# A nanobody against a helical face of a DUF190 protein

The starting design was a 124-residue nanobody set against the helices of a DUF190 domain-containing protein from Massilia. The structures and effects described here came from computational prediction and may not reflect real binding.

Target sequence: MAIDLFCYSSNSKEELGLVIKGLSAQVEEFYSNKFIVSLAREASQIHHEIAMEHGLNARSLFLIRVNEKNAVEELPELVSMVKNIVGGNKVIVLLENEKLL

Starting nanobody: QVKLEESGGGSVQTGGSLRLTCAASGRTLRRYSVGWFRQAPGKEREFVSGIDGREGNTGYADSVKGRFTISRDNAKNTVDLQMNSLKPEDTAIYYCAAVPLFGTLTNPSSYLYWGQGTQVTVSS

A model of the two together, with the target as the first chain:
């Protein structure tokens, strides 16, 4: 059963792409394959609207796949890592594209 | 997942020493960045010292350099702050904080887990 985190960012796709290379390396180092970080993509109109409901003007996003059932308890630490690396005021993380983390 | 508890606080005269301990339960602090912060009445919480979770590099606020030493003991799952040559200006509640791997030590908003704090009082 797969769980996805939608990570919306106010960075451009290009800026986000550089940042998530560093994020992907740290996620692999600390969590091995419990989480899989996608490439950056442009935010569609729907993505922009979803992020705006949470106060973020999103230009881009990426996904993190929760790859193991027991990794859910690691989510607070993972979200902290995402915010520290991408920038806490430049990213929001939605569980299953619904619940703000 | 990680609970932090500070100990070792108390009252001491100017010039004295105290050793604070941040003990963790739930998970090992190995590969966590750990910071000590303090807050005096009417002031904002400020960085004191930290130890990086990746390479174990240490950092100190200018006001404590040469007097305070941070150390990590993975076997005990603790991070200690040895405080020497204490001054009345060091009086505050001291908090430890932790976050996985992150390299920037000085920003309180970067930390996920926080202890409840321990009082340090330095009298004249």
């Amino acid at each position: 059963m797969a769980i996805d985190l939608f990570c919306y960012s106010s960075n451009s796709k290009e800026e986000l792409g550089l940042v998530i290379k560093g994020l992907s390396a740290q996620v692999e180092e600390f969590y091995s394959n419990k989480f899989i970080v996608s490439l950056a993509r442009e935010a569609s109109q729907i993505h922009h609207e979803i992020a705006m409901e949470h106060g973020l003007n999103a230009r881009s996003l990426f996904l993190i796949r929760v790859n193991e059932k027991n990794a859910v308890e690691e989510l607070p630490e993972l979200v902290s890592m995402v915010k520290n690396i991408v920038g806490g005021n430049k990213v929001i993380v939605l569980l299953e594209n619904e619940k703000l983390l | 997942q990680v609970k932090l508890e500070e100990s070792g606080g108390g009252s001491v005269q100017t010039g004295g020493s105290l050793r604070l301990t941040c003990a963790a339960s739930g998970r090992t602090l190995r590969r966590y960045s750990v910071g000590w912060f303090r807050q005096a009445p009417g002031k904002e919480r400020e960085f004191v010292s930290g130890i990086d979770g990746r390479e174990g590099n240490t950092g100190y606020a200018d006001s404590v350099k040469g007097r305070f030493t941070i150390s990590r003991d993975n076997a005990k799952n603790t991070v200690d702050l040895q405080m020497n040559s204490l001054k009345p200006e060091d009086t505050a509640i001291y908090y430890c904080a932790a976050v996985p791997l992150f390299g920037t030590l000085t920003n309180p908003s970067s930390y996920l887990y926080w202890g409840q704090g321990t009082q340090v009082t330095v009298s004249s």

Residues are numbered sequentially along each chain, without an antibody numbering scheme. The nanobody's CDR1 lay against the target's E29, F30, E74 and E77, CDR2 reached E29, and CDR3 stretched across F30, E77, S80 and N84. Each candidate carried one change to the reference, the best design up to that point.

## Around the target's E77, E29 and N84

With Y to D at position 113, in CDR3, the candidate was predicted to perform far worse than the reference. Y113 had packed against the target's E77 and hydrogen bonded to it, whereas the variant found no reliable pose. Aspartate probably both lost that contact and repelled the glutamate.

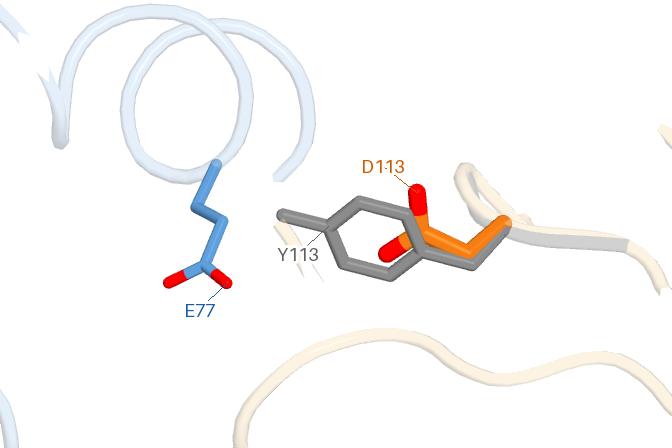
Y to D at position 113, overlaid on the reference pose near the target's E77, with the old side chain gray, the new one orange and target residues blue. The close-ups each come from a single predicted structure, whose polar contacts are dashed; a bond that most other predictions lack is treated as absent in the text.

Changing R to L at position 54, in CDR2, likely disfavored complex formation strongly. The arginine had formed a salt bridge with the target's E29, which leucine cannot do, and the modelled placement became uncertain.

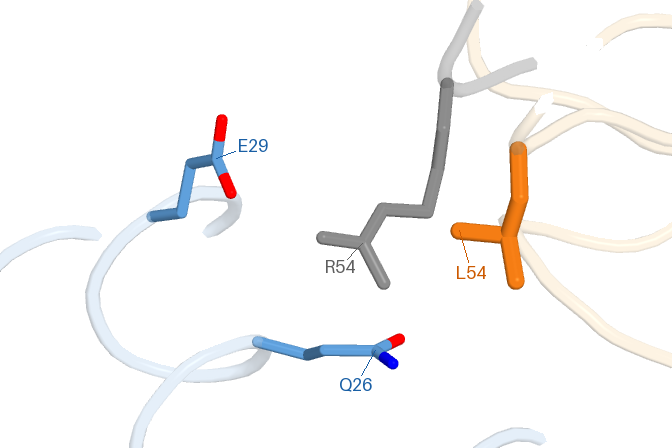
R to L at position 54, with the target's Q26 and E29.

F to W at position 102, in CDR3, appeared detrimental to predicted binding. The phenylalanine had rested on the target's N84, and the tryptophan variant had no convincing pose. The larger ring may have been hard to accommodate as the loop then sat.

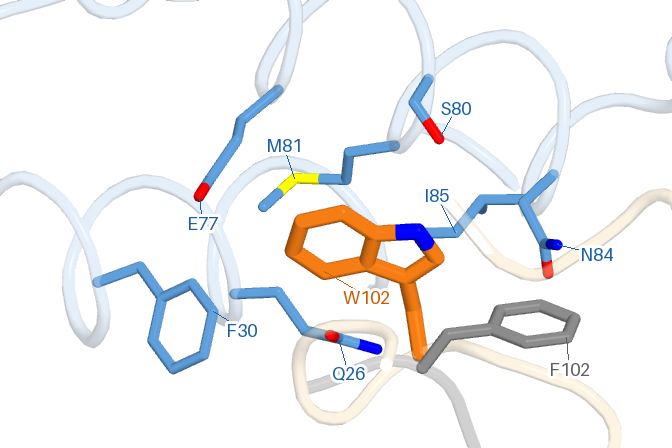
F to W at position 102, with the target's Q26, F30, E77, S80, M81, N84 and I85.

## The target's F30 and its neighbors

The modelled interaction benefited from R to L at position 31, in CDR1, and this candidate became the reference. Leucine gave up arginine's hydrogen bond to the backbone of the target's E29 but still packed against E29 and F30, an aromatic partner suited to a nonpolar side chain. CDR3 also rearranged its contacts: L101 left the target's F30 for N84 and I85, and F102 reached Q26. Either effect could have contributed.

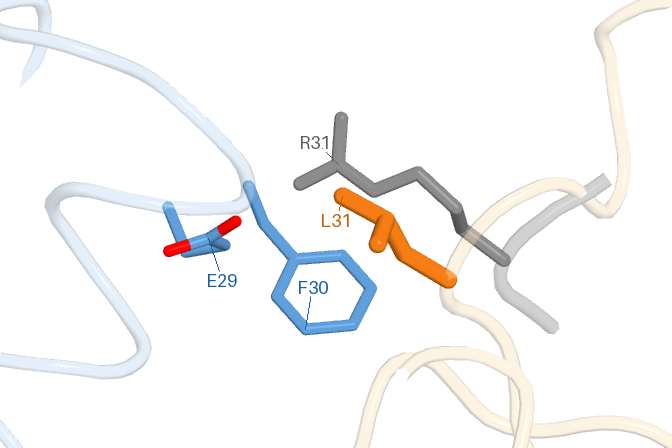
R to L at position 31, with the target's E29 and F30.

With L to R at position 112, in CDR3, the nanobody was expected to bind much less avidly. Leucine had packed against the target's E77 and S80, and the variant could not be placed with confidence. Despite the acid nearby, this spot seemed to need compact packing more than a positive charge.

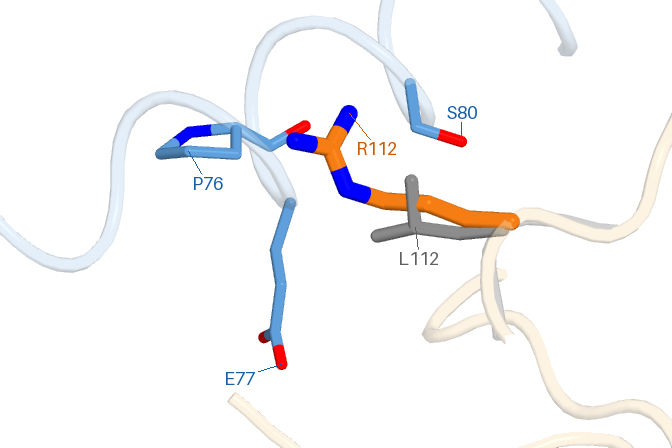
L to R at position 112, overlaid on the reference pose near the target's P76, E77 and S80.

Y to M at position 32, in CDR1, performed far worse than the reference in the prediction. Tyrosine had touched the target's F30 and E77 and donated a hydrogen bond to the latter. Methionine offers neither ring nor hydroxyl, which may explain why no dependable pose emerged.

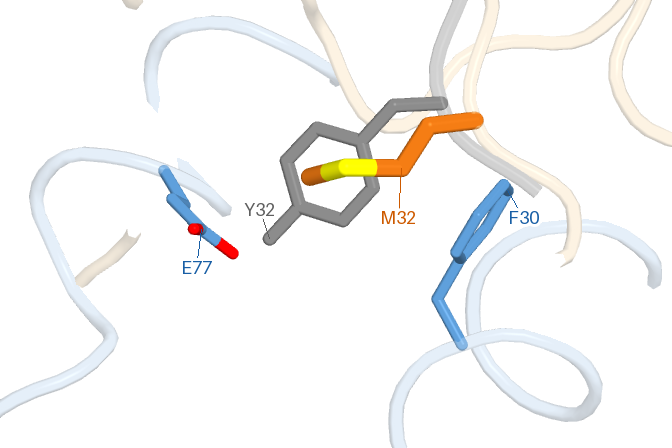
Y to M at position 32, with the target's F30 and E77.

## The CDR3 loop and the acidic patch

L to P at position 105, in CDR3, likely favored complex formation, and it joined L31 in the reference. Neither residue touched the target consistently, so contacts did not explain the gain. Proline restricts the backbone and may have steadied the loop in a useful shape.

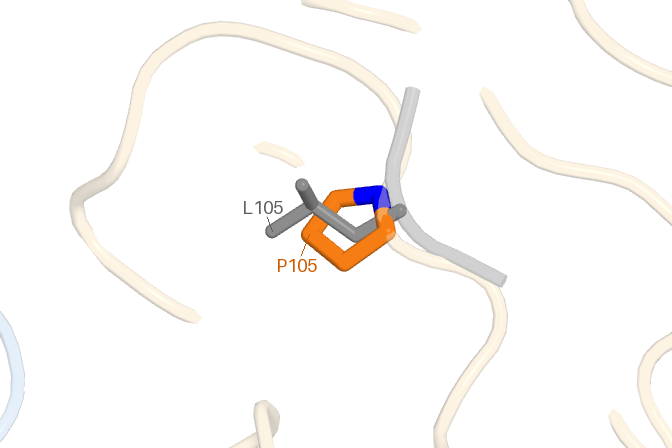
L to P at position 105, with no target residue close enough to be drawn.

R to L at position 27, in CDR1, appeared highly detrimental to modelled binding. Arginine had made salt bridges to both E74 and E77 on the target. Leucine presumably left those acids without a counter-charge, and the pose became unreliable.

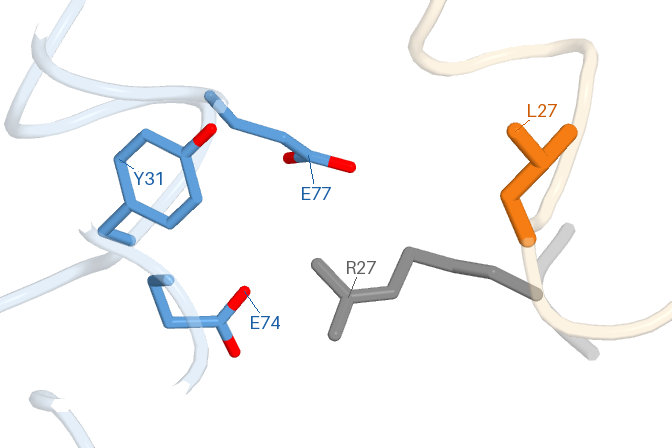
R to L at position 27, overlaid on the reference pose near the target's Y31, E74 and E77.

## Along the target's helix from E77 to I85

The predicted interaction suffered badly with S to T at position 110, in CDR3. Serine had hydrogen bonded to the target's N84 through both backbone and side chain, while threonine kept only the backbone bond. Its extra methyl group may have turned the hydroxyl away.

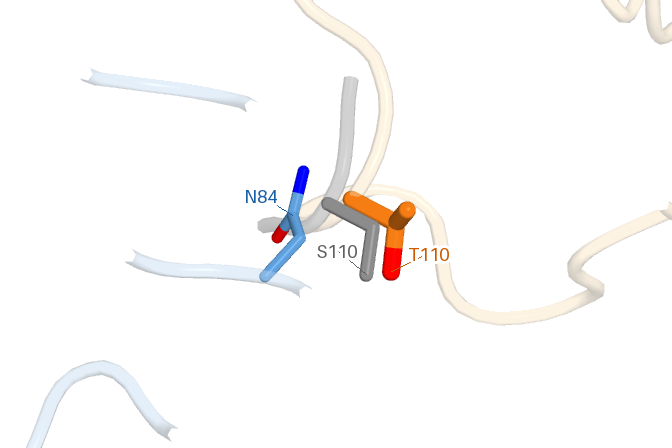
S to T at position 110, with the target's N84.

With L to P at position 101, in CDR3, computed binding was much weaker. Leucine had covered the target's nonpolar M81 and I85, along with N84. Proline instead touched F30 and made a backbone hydrogen bond to Q26. The nanobody's P100 picked up M81, and its F102 left Q26 and E29 for N84, but these contacts apparently could not replace leucine's packing.

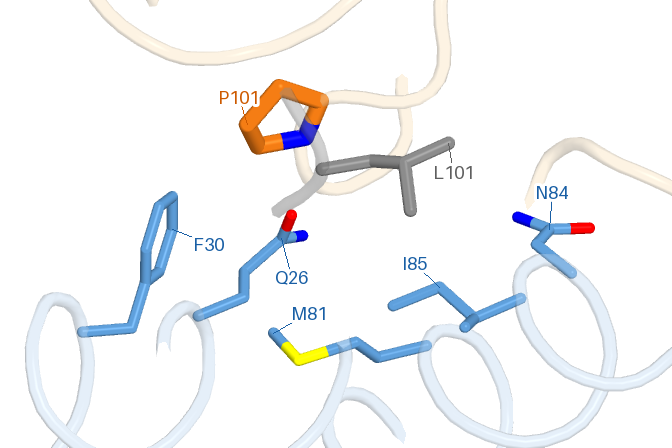
L to P at position 101, with the target's Q26, F30, M81, N84 and I85.

The candidate with L to K at position 112 was predicted to fall far below the reference. As with arginine, leucine's packing on the target's E77 and S80 gave way to an uncertain pose, again suggesting that a long, charged side chain fitted poorly here.

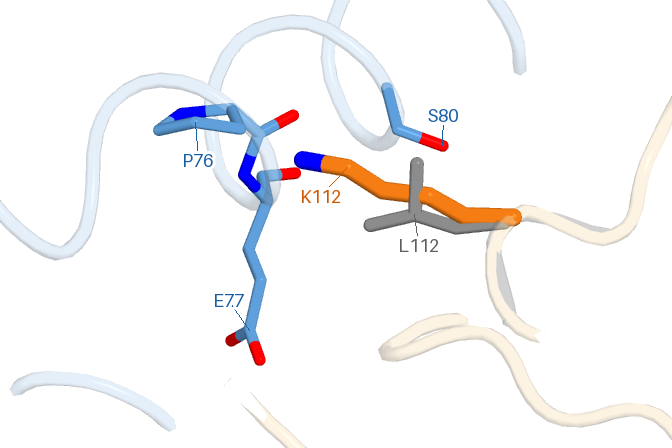
L to K at position 112, overlaid on the reference pose near the target's P76, E77 and S80.

L to A at position 101 likely worked heavily against complex formation. No trustworthy pose remained, probably because alanine was too short to cover the target's M81, N84 and I85. Like the proline result, this pointed to a need for leucine's nonpolar reach.

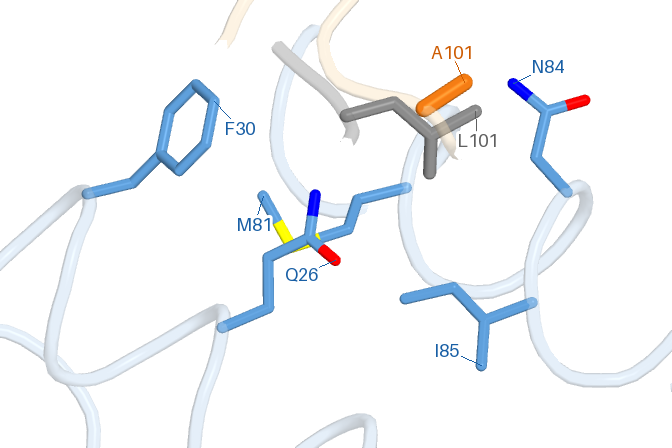
L to A at position 101, with the target's Q26, F30, M81, N84 and I85.

## Between the target's Q26 and E77

L to P at position 31 appeared to hurt predicted binding. Both residues packed against the target's F30, so the contacts gave no clear reason. Proline may have constrained the CDR1 backbone unfavorably.

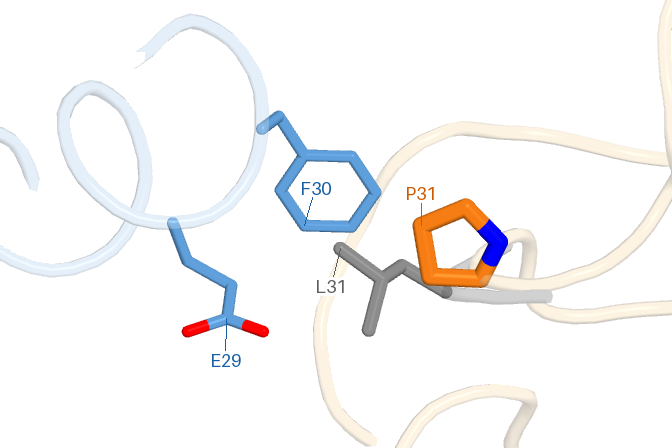
L to P at position 31, with the target's E29 and F30.

The computed interaction suffered greatly with Y to L at position 113. Leucine could not reproduce tyrosine's hydrogen bond to the target's E77, and the nanobody had no well-defined placement. Since leucine is neutral, repulsion alone could not account for this position's sensitivity.

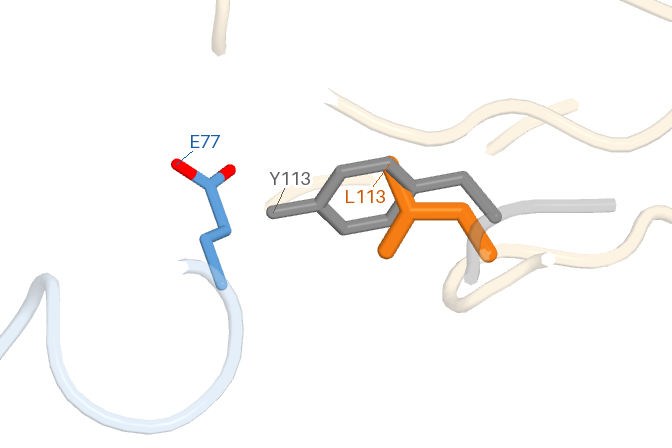
Y to L at position 113, with the target's E77.

With P to R at position 100, in CDR3, the nanobody was expected to bind far less tightly. Proline had packed against the target's F30 and E77. Arginine kept F30, added Y31 and formed a salt bridge with E77, so the contacts alone did not explain the drop. Proline's compact, rigid shape may have mattered more than another charge pair.

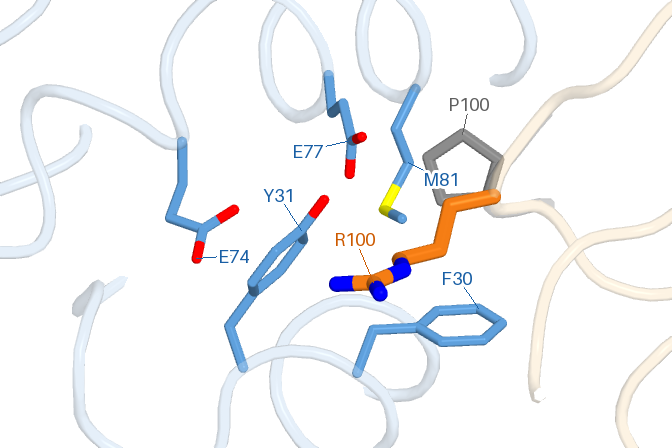
P to R at position 100, with the target's F30, Y31, E74, E77 and M81.

F to W at position 102, now made alongside L31 and P105, outperformed the reference in the prediction and was carried forward. By this stage F102 lay against the target's Q26, E29 and F30, with a backbone hydrogen bond to Q26. Tryptophan kept all of that, reached A25 and added a hydrogen bond to E29, which its ring NH can donate. The nanobody's R54 also gained packing against E29. The same change had hurt when F102 sat on N84, so its value probably depended on the ring's new surroundings.

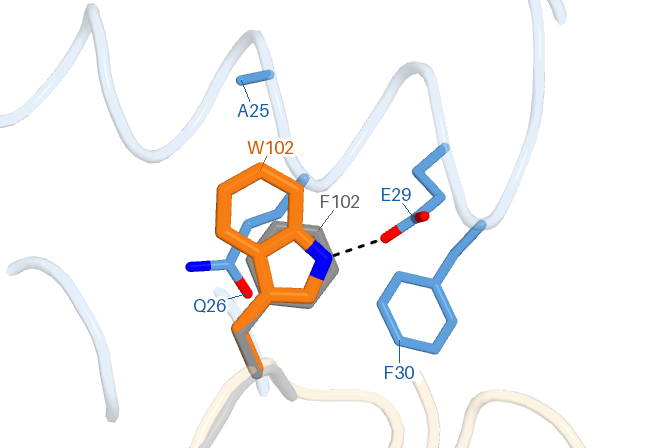
F to W at position 102, with the target's A25, Q26, E29 and F30.

## Side chains facing the target's E77

Y to T at position 113 likely disfavored the complex by a wide margin. Tyrosine's packing and hydrogen bond with the target's E77 vanished, and threonine made no lasting contact. A hydroxyl apparently needed the ring's length to reach its partner.

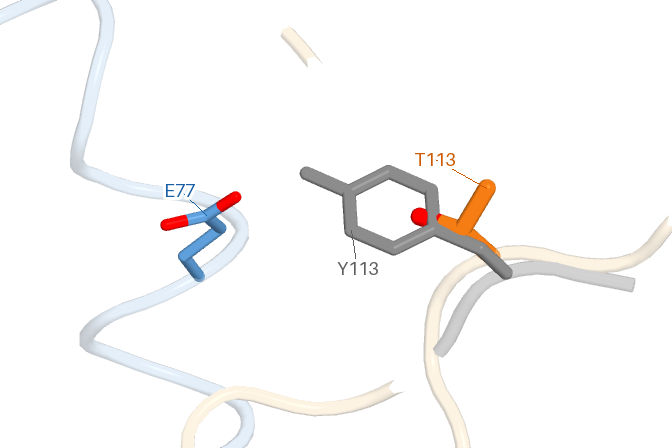
Y to T at position 113, with the target's E77.

Y to R at position 32 appeared very damaging to modelled binding. Tyrosine had packed and hydrogen bonded against the target's E77, but arginine found no stable partner despite its complementary charge. The pose shifted, and the nanobody's L101 lost the target's M81.

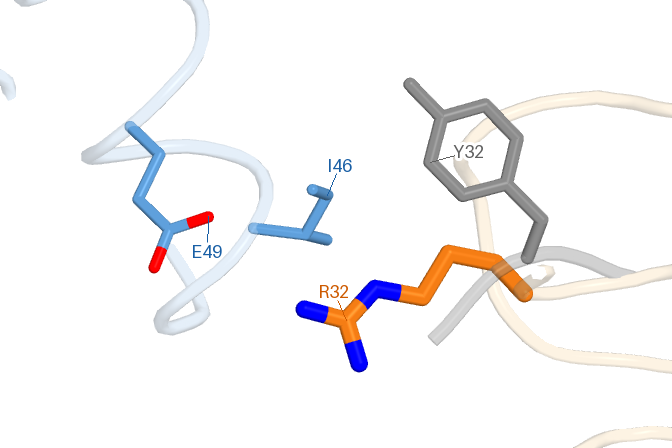
Y to R at position 32, with the old binder overlaid on the new pose near the target's I46 and E49.

The predicted interaction suffered with Y to N at position 32. Asparagine lost tyrosine's contacts with the target's E77 and only grazed F30. It was probably too short to reach the acid, though the cost was smaller than with methionine or arginine.

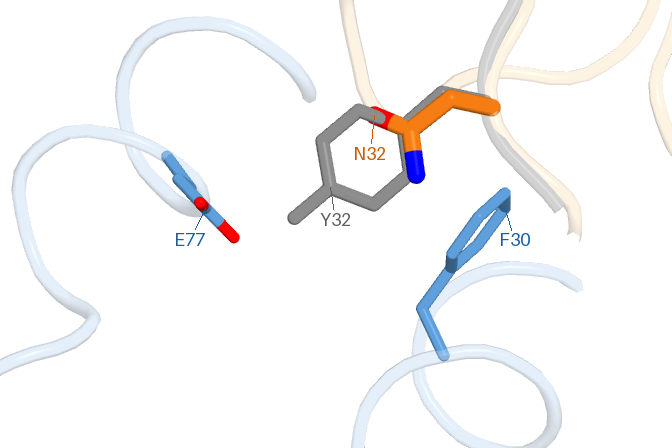
Y to N at position 32, with the target's F30 and E77.

## What this target wants from a binder

The best design combined R to L at position 31, L to P at position 105 and F to W at position 102. It was predicted to be far better than the start, with moderate confidence in its interface.

Final nanobody: QVKLEESGGGSVQTGGSLRLTCAASGRTLRLYSVGWFRQAPGKEREFVSGIDGREGNTGYADSVKGRFTISRDNAKNTVDLQMNSLKPEDTAIYYCAAVPLWGTPTNPSSYLYWGQGTQVTVSS

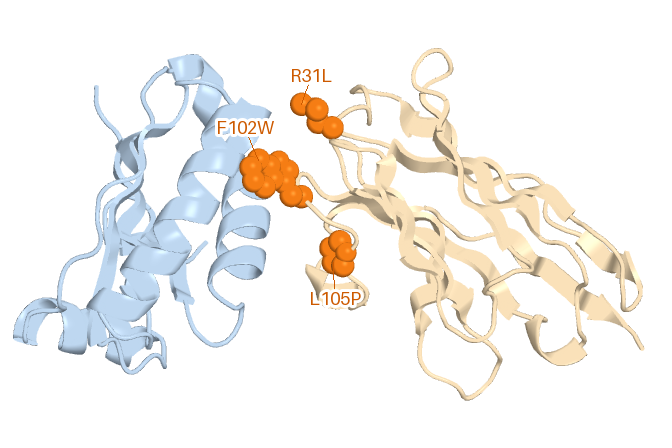
The final complex, with the target pale blue, the nanobody pale orange and side chains that differ from the start as orange spheres.

The predictions favored specific partners for the target's acids: the nanobody's R27 for E74 and E77, R54 for E29, and tyrosines at 32 and 113 to pack against E77 and hydrogen bond to it. Around these, they favored nonpolar packing, with the nanobody's L31 and P100 on F30, L101 on M81 and I85, and L112 against E77 and S80. A small serine at 110 suited the target's N84, and proline helped at 105 without steady contact. Tryptophan at 102 was favored once that position faced the target's Q26 and E29.

The predictions argued against replacing either tyrosine or salt-bridging arginine, shortening L101, branching S110, or placing proline at 31 or 101. They also discouraged adding positive charge simply because the surface is acidic: new basic residues at 32, 100 and 112 all fared far worse than the side chains they replaced.